The starting design was a 65-residue minibinder with three helices, modelled against the bacterial regulatory protein GemA. It sat with its second and third helices on a mostly helical face of the target, while the first helix and the loop after it added a little contact.

Target sequence, which may be a single domain of GemA: MKLTNKQMALLHVAKSKLDLSEHQYRATLVQIAEVTSATELDQDGFDAIMGFFEYLGFTPLTPRAKDYGTRPGMASFAQIELILALWHEYTGGKAGEAELNKWLLRTWKISSLRFLSKAMAPKAITALKSMKARAA

Starting binder: MNKRRFKKFKKRVKKRGFPPYVQEIILEQYKKQSPKKQKKQEKYQKKNGKKFRKQIKKLKKYYEQ

The binder's Phe18, Val22, Ile25 and Ile26 covered a hydrophobic patch formed by the target's Ile32, Phe52, Tyr55 and Leu56. Helix 3 ran past the target's Glu54 and Gly51 and hydrogen bonded to the backbone of its Tyr55. All structures here were computed, and the effect of each swap was inferred from those predictions rather than measured. Each step was made on the best design so far, which I'll call the template, and compared with it.

The first step changed the binder's isoleucine 25 to alanine, and was predicted to be harmful. From helix 2, the isoleucine had rested against the target's Phe52. With alanine, the binder could no longer be placed reliably, so there were no new contacts to read. A lone methyl group was probably too small to cover the aromatic ring. The starting design remained the template.

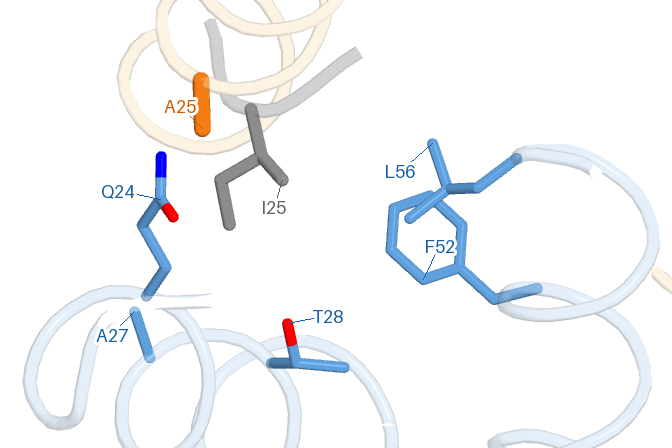
Isoleucine 25 to alanine, overlaid on the earlier pose near the target's Phe52 and Leu56, with the old side chain gray, the new one orange and target residues blue. The close-ups each come from a single predicted structure, whose polar contacts are dashed; the text follows the consensus of the predictions, so the two can differ.

Next came valine 22 to leucine, tyrosine 62 to arginine and tyrosine 63 to glutamine. Predicted binding was much stronger. In helix 2, Leu22 met the same target residues as the valine (Gln31, Ile32 and Phe52), and its extra carbon may have filled that space better. Near the end of helix 3, the tyrosines had only grazed the target's stretch from Gln31 to Glu34, and their more flexible, polar replacements did much the same. Elsewhere, the binder's Glu28 gained a hydrogen bond to the target's Gln24. The credit could not be divided among the swaps, and all three entered the template.

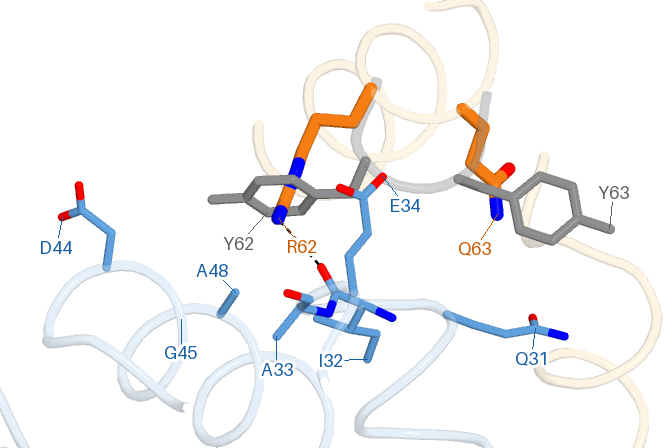
Tyrosine 62 to arginine and tyrosine 63 to glutamine, beside the target's Gln31, Ile32, Ala33 and Glu34.

Changing glutamine 29 to valine, in helix 2, was expected to enhance affinity. The glutamine had hydrogen bonded to the backbone of the target's Leu18 and leaned on both that residue and Leu56. Valine kept only the Leu56 contact. A polar amide pays a price for leaving water, so a small hydrophobic group may have suited this spot beside a leucine better, even without the bond. Val29 was carried forward.

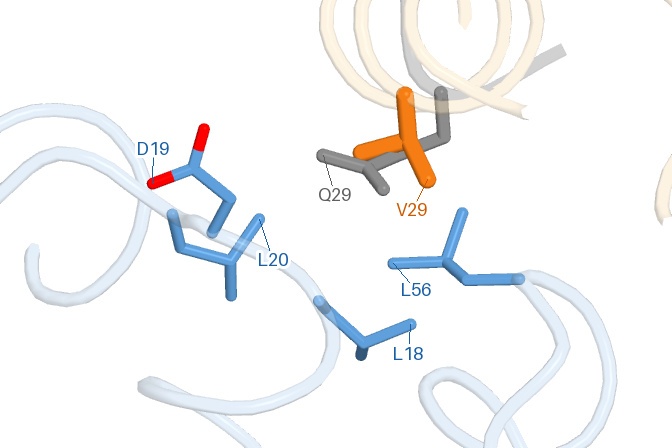
Glutamine 29 to valine, with the target's Leu18, Asp19, Leu20 and Leu56.

Tyrosine 21 to threonine, paired with glutamine 45 to isoleucine, gave weaker predicted binding. In helix 2, Thr21 touched the target's Gln31 as the tyrosine had. In helix 3, Ile45 stayed against the target's Tyr55 but had no way to repeat the glutamine's hydrogen bond to its backbone. Nearby packing shifted too, with the binder's Arg16 and Ile26 leaving Tyr55 and its Tyr44 arriving there. The missing bond was a plausible cause, though not an isolated one, and neither swap was kept.

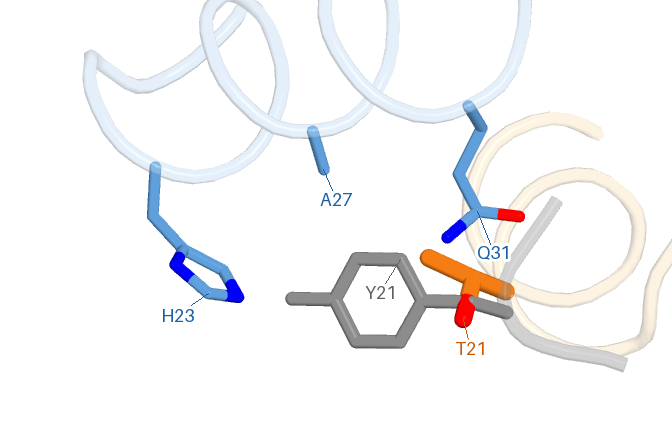
Tyrosine 21 to threonine, near the target's His23, Ala27 and Gln31.

The following step combined isoleucine 26 to methionine with glutamine 45 to tyrosine, and was predicted to be very harmful. Met26, in helix 2, reached the same target residues as the isoleucine: Phe52, Tyr55 and Leu56. Tyr45 lay against the target's Tyr55 without the backbone hydrogen bond. That loss may have added to the cost of putting a floppy methionine where a stiffer, branched side chain had been. The template stayed as it was.

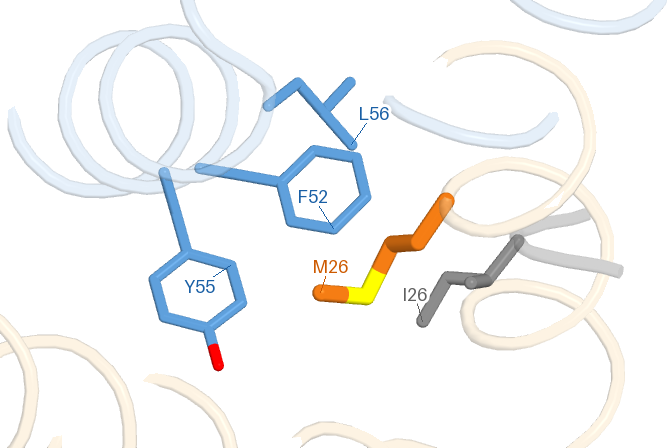
Isoleucine 26 to methionine, facing the target's Phe52, Tyr55 and Leu56.

Isoleucine 26 to glutamine, phenylalanine 52 to histidine and arginine 62 to glutamine were together expected to reduce affinity. Gln26 kept the target's Phe52 and Leu56 but lost Tyr55. The binder's His52, in helix 3, stayed on the target's Tyr55 and traded Glu54 for Gly51, while Gln62 only brushed the target's Asp44. The salt bridge from the binder's Lys51 to the target's Glu54 also disappeared. Bringing polar groups onto a greasy surface was the likely problem, and the set was dropped.

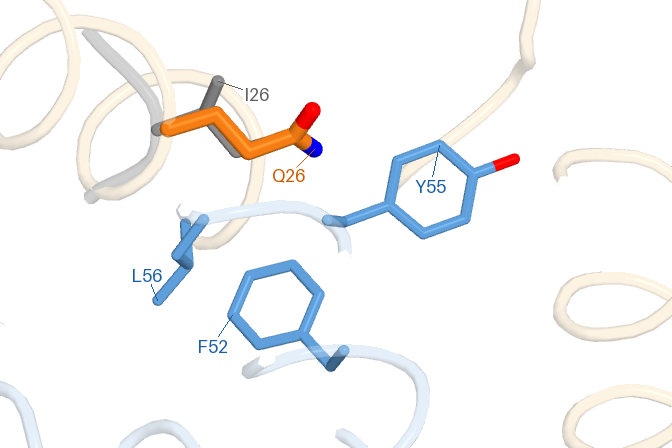
Isoleucine 26 to glutamine, with the target's Phe52, Tyr55 and Leu56.

With phenylalanine 18 to methionine, isoleucine 26 to glycine and arginine 62 to aspartate, predicted binding was far weaker. No dependable pose emerged. In the template, the loop residue Phe18 and Ile26 had both covered the target's Phe52 and Tyr55. Glycine removed a side chain there and may have loosened helix 2, while aspartate could have been repelled by the target's Glu34. Any of the three might have contributed, and none was kept.

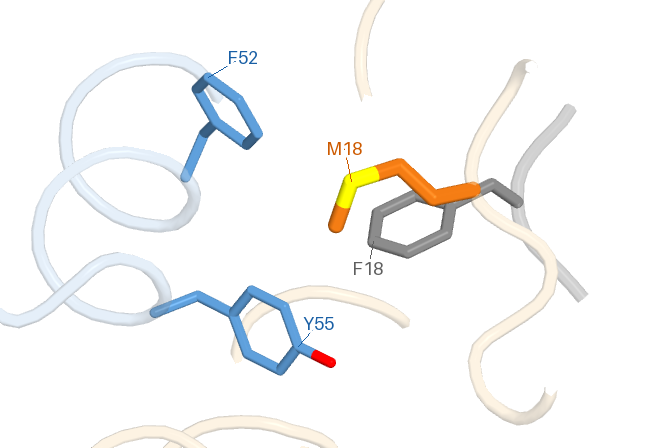
Phenylalanine 18 to methionine, next to the target's Phe52 and Tyr55.

Glutamine 45 to valine plus arginine 62 to tyrosine was predicted to be harmful. Val45 still touched the target's Tyr55 but, like isoleucine and tyrosine before it, lacked the backbone hydrogen bond. The restored Tyr62 settled onto the target's Ile32 and Ala33, which the arginine had only skimmed, yet that closer contact did not save the pair, and it was discarded. The recurring loss suggested that Gln45's bond mattered, although that position was never changed alone.

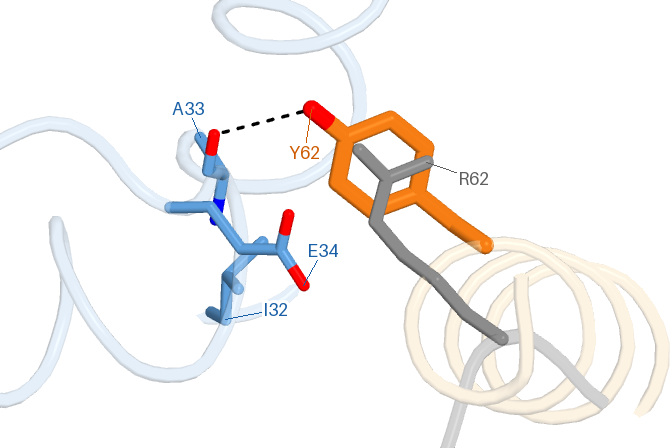
Arginine 62 to tyrosine, beside the target's Ile32, Ala33 and Glu34.

Then came tyrosine 21 to glutamate and leucine 59 to isoleucine, a pair predicted to be helpful. Both positions kept their partners, with Glu21 on the target's Gln31 and Ile59, in helix 3, on the target's Ile32. The new feature was a hydrogen bond from the binder's Gln63 to that same Gln31. Perhaps a small change in packing brought the two amides into line, but either swap could have been responsible. Both joined the template.

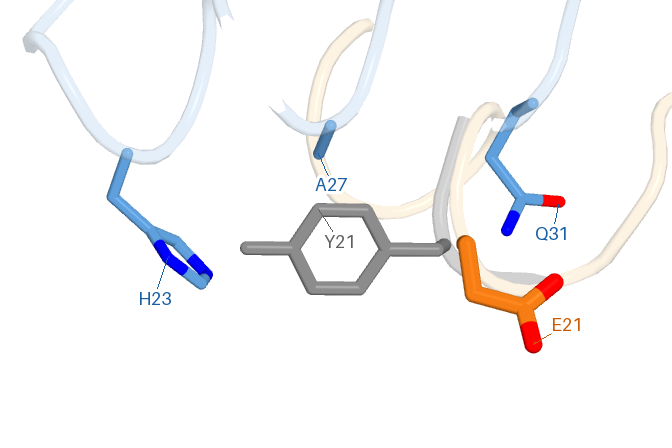
Tyrosine 21 to glutamate, near the target's His23, Ala27 and Gln31.

Valine 13 to tyrosine, proline 19 to alanine and phenylalanine 52 to lysine were expected to reduce affinity sharply. The variant had no trustworthy placement on the target. Val13 in helix 1 and Pro19 in the loop had made only glancing contact, whereas the binder's Phe52 had lain against the target's Glu54 and Tyr55. Lysine may have been a poor substitute for that ring, even near an acidic residue, and the other swaps could have disturbed the binder's own fold. All three were left behind.

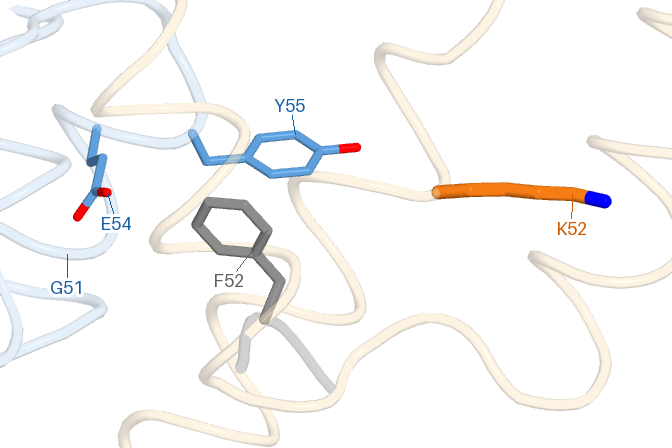
The binder's phenylalanine 52 to lysine, overlaid on the earlier pose by the target's Gly51, Glu54 and Tyr55.

After glutamate 21 to threonine and glutamine 63 to tyrosine, predicted binding was weaker. Both new residues touched the target's Gln31, but Tyr63 did so without the glutamine's hydrogen bond. A new bond from the binder's Arg16 to the target's Tyr55 did not make up the difference. Gln31 may have preferred an amide partner, though Thr21 had now appeared in two losing variants and could have shared the blame. The template kept Glu21 and Gln63.

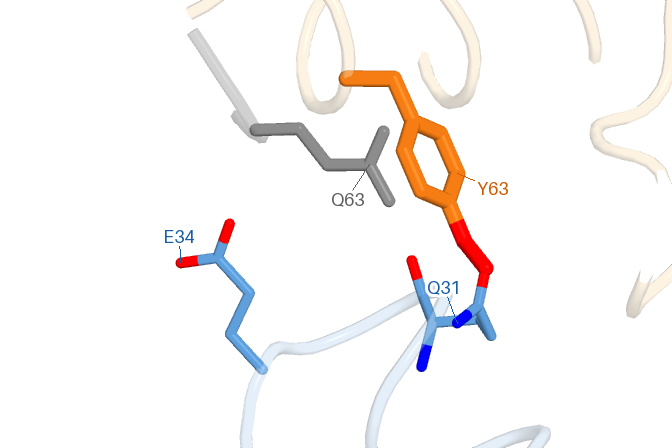
Glutamine 63 to tyrosine, with the target's Gln31 and Glu34.

On its own, tyrosine 30 to phenylalanine was predicted to be harmful. Neither residue at this helix 2 position held a steady contact with the target, and the only interface change was an added salt bridge from the binder's Arg62 to the target's Asp42. The contacts did not explain the result. Tyr30 stayed.

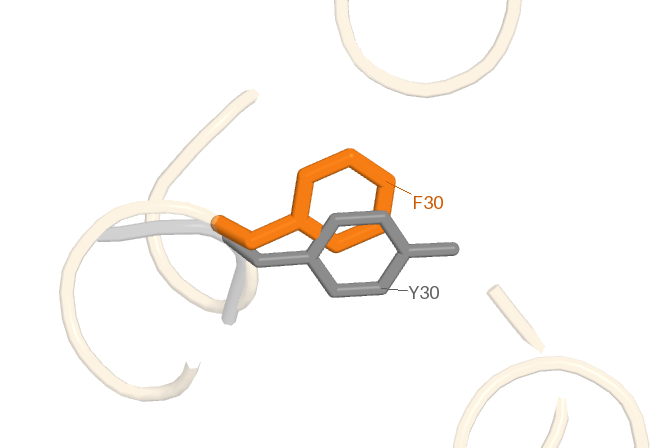
Tyrosine 30 to phenylalanine, with the old binder overlaid on the new pose and no target residue near enough to draw.

Another single swap, tyrosine 44 to valine, made predicted binding much weaker. From helix 3, the tyrosine had both pressed against the target's Glu54 and hydrogen bonded to it. Valine, short and without a hydroxyl, hardly reached Glu54 or Tyr55. The binder's Gln41 and Gln45 also lost their bonds to the backbone of the target's Tyr55, which suggested that Tyr44 helped hold this whole stretch of helix in position. The tyrosine was retained.

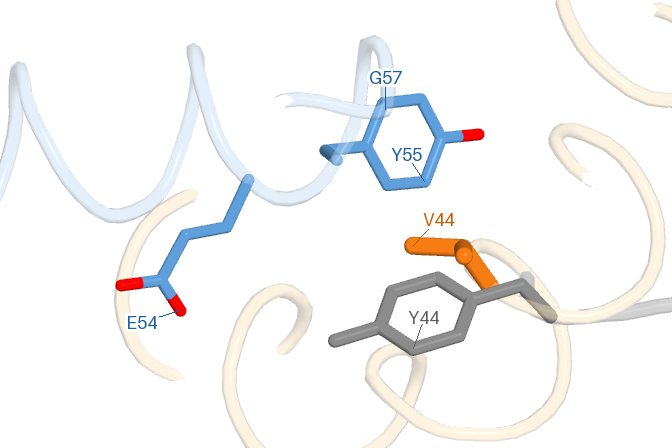
Tyrosine 44 to valine, beside the target's Glu54, Tyr55 and Gly57.

Isoleucine 25 to alanine returned, now with glutamate 28 to asparagine, and the pair was expected to reduce affinity greatly. In the template, Ile25 had touched the target's Gln24 and Phe52, and Glu28 had hydrogen bonded to Gln24. As in the first step, the alanine variant found no reliable pose. Losing the isoleucine may have been enough for that, so the asparagine's share was unclear. Neither swap went forward.

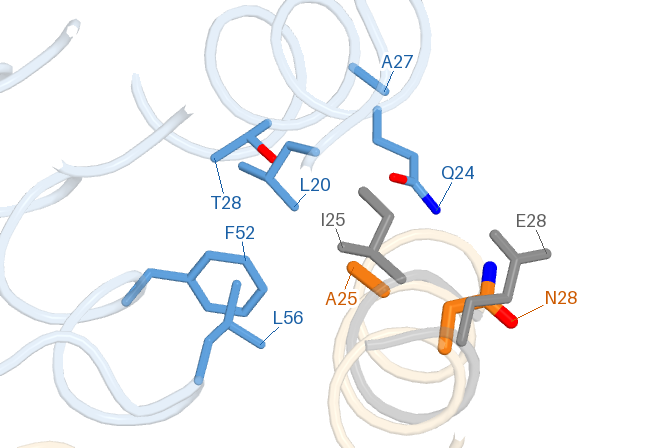
Isoleucine 25 to alanine and glutamate 28 to asparagine, overlaid on the earlier pose near the target's Gln24, Phe52 and Leu56.

Glutamate 28 to alanine, tyrosine 44 to histidine and lysine 51 to arginine were predicted to be harmful as a group. Ala28 could not hydrogen bond to the target's Gln24, and His44 made only faint contact with the target's Glu54. Arg51 preserved the salt bridge to Glu54, so the lost hydrogen bonds seemed the likelier explanation. The template was unchanged.

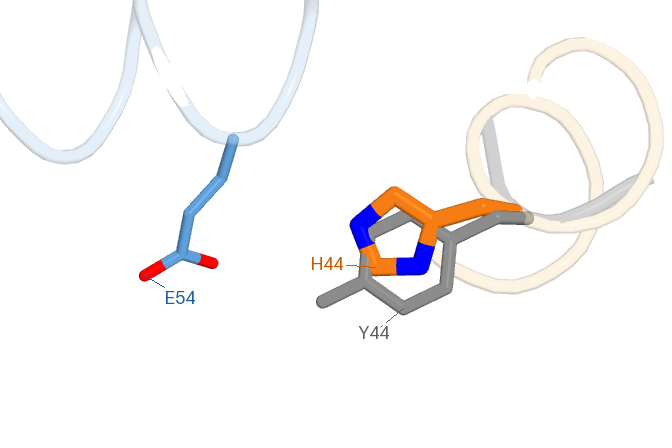
Tyrosine 44 to histidine by the target's Glu54, with the old binder overlaid on the new pose.

Three swaps along helix 3, glutamine 41 to leucine, glutamine 55 to leucine and lysine 58 to tyrosine, gave stronger predicted binding. Leu41 gave up hydrogen bonds to the backbone of the target's Glu54 and Tyr55 but stayed on Leu56. Where Gln55 had touched only the target's Gly51, Leu55 also reached its Ala48 and Phe52. Tyr58 lay on that same Ala48, whereas the lysine had had no stable partner, and the binder's Arg62 gained a bond to the backbone of the target's Ala33. Alanine and glycine leave room on a helix surface, and covering it with larger, mostly nonpolar groups plausibly outweighed the lost bonds. The three were adopted together.

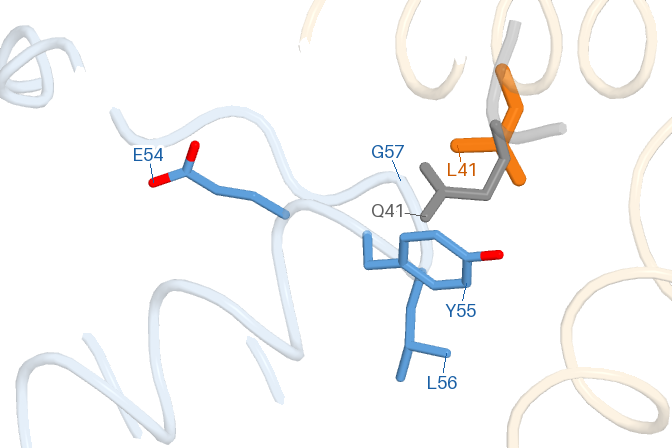
Glutamine 41 to leucine, with the target's Glu54, Tyr55, Leu56 and Gly57.

Arginine 16 to isoleucine, glutamine 33 to methionine and lysine 39 to arginine were predicted to be harmless, leaving the design about level with the template. Ile16, in helix 1, only grazed the target's Tyr55, on which the arginine had rested. Met33, in a loop, lost the glutamine's bond to the backbone of the target's Leu56, and position 39 in helix 3 had no steady contact either way. The binder's Gln63 also lost its bond to the target's Gln31. These contacts may have been dispensable, or offset by something not apparent. With no gain, the swaps were not kept.

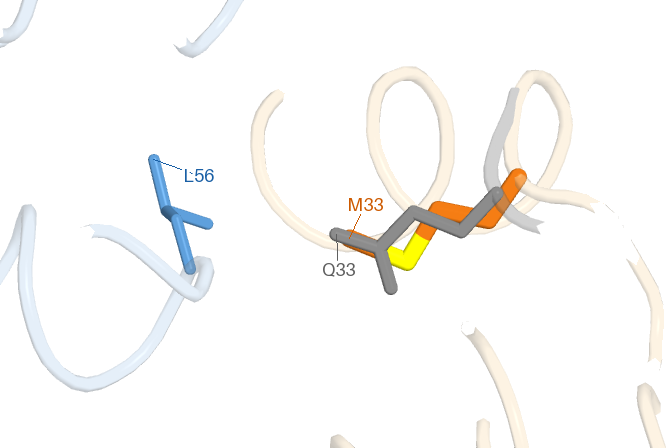
Glutamine 33 to methionine, next to the target's Leu56.

The best design overall was therefore the template carrying Glu21, Leu22, Val29, Leu41, Leu55, Tyr58, Ile59, Arg62 and Gln63. Its predicted binding was far stronger than that of the starting design, and its interface was modelled with confidence.

Final binder: MNKRRFKKFKKRVKKRGFPPELQEIILEVYKKQSPKKQKKLEKYQKKNGKKFRKLIKYIKKRQEQ

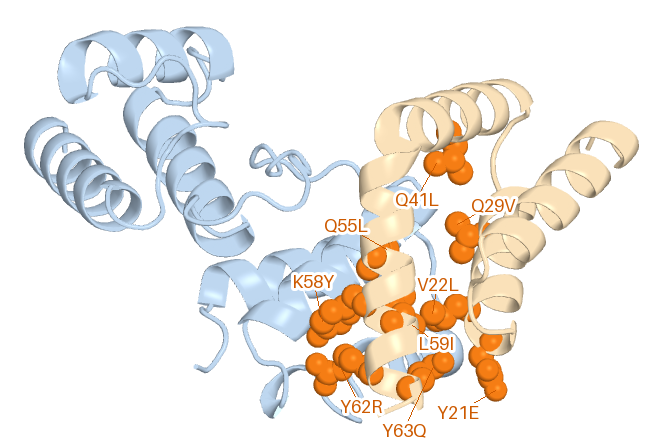
The whole final complex, with the target pale blue, the binder pale orange and the side chains that differ from the start as orange spheres.

For this face of GemA, the predictions favored a broad hydrophobic cover over the target's Ile32, Phe52, Tyr55 and Leu56. The binder supplied it with aliphatic side chains at 22, 25, 26, 29, 41 and 59 and aromatic rings at 18 and 52, while Leu55 and Tyr58 extended it toward the target's Ala48. Around that core, they favored polar side chains long enough to reach a partner: Tyr44 and a positive charge at 51 for the target's Glu54, Gln45 for the backbone of its Tyr55, and Glu28 for its Gln24. Glu21, Arg62 and Gln63 suited the edge near the target's Gln31 and Ala33. The evidence was cleanest for Ile25, Val29, Tyr30 and Tyr44, whose positions were changed alone.

The predictions argued against shrinking binder positions 25, 26 or 44, putting polar groups at 26 or 52, giving up the amide at 45, or assuming that Tyr30 was free to change because it lay off the interface. They did not favor keeping every hydrogen bond, since designs that traded the glutamines at 29 and 41 for hydrophobic side chains on the target's Leu56 came out ahead.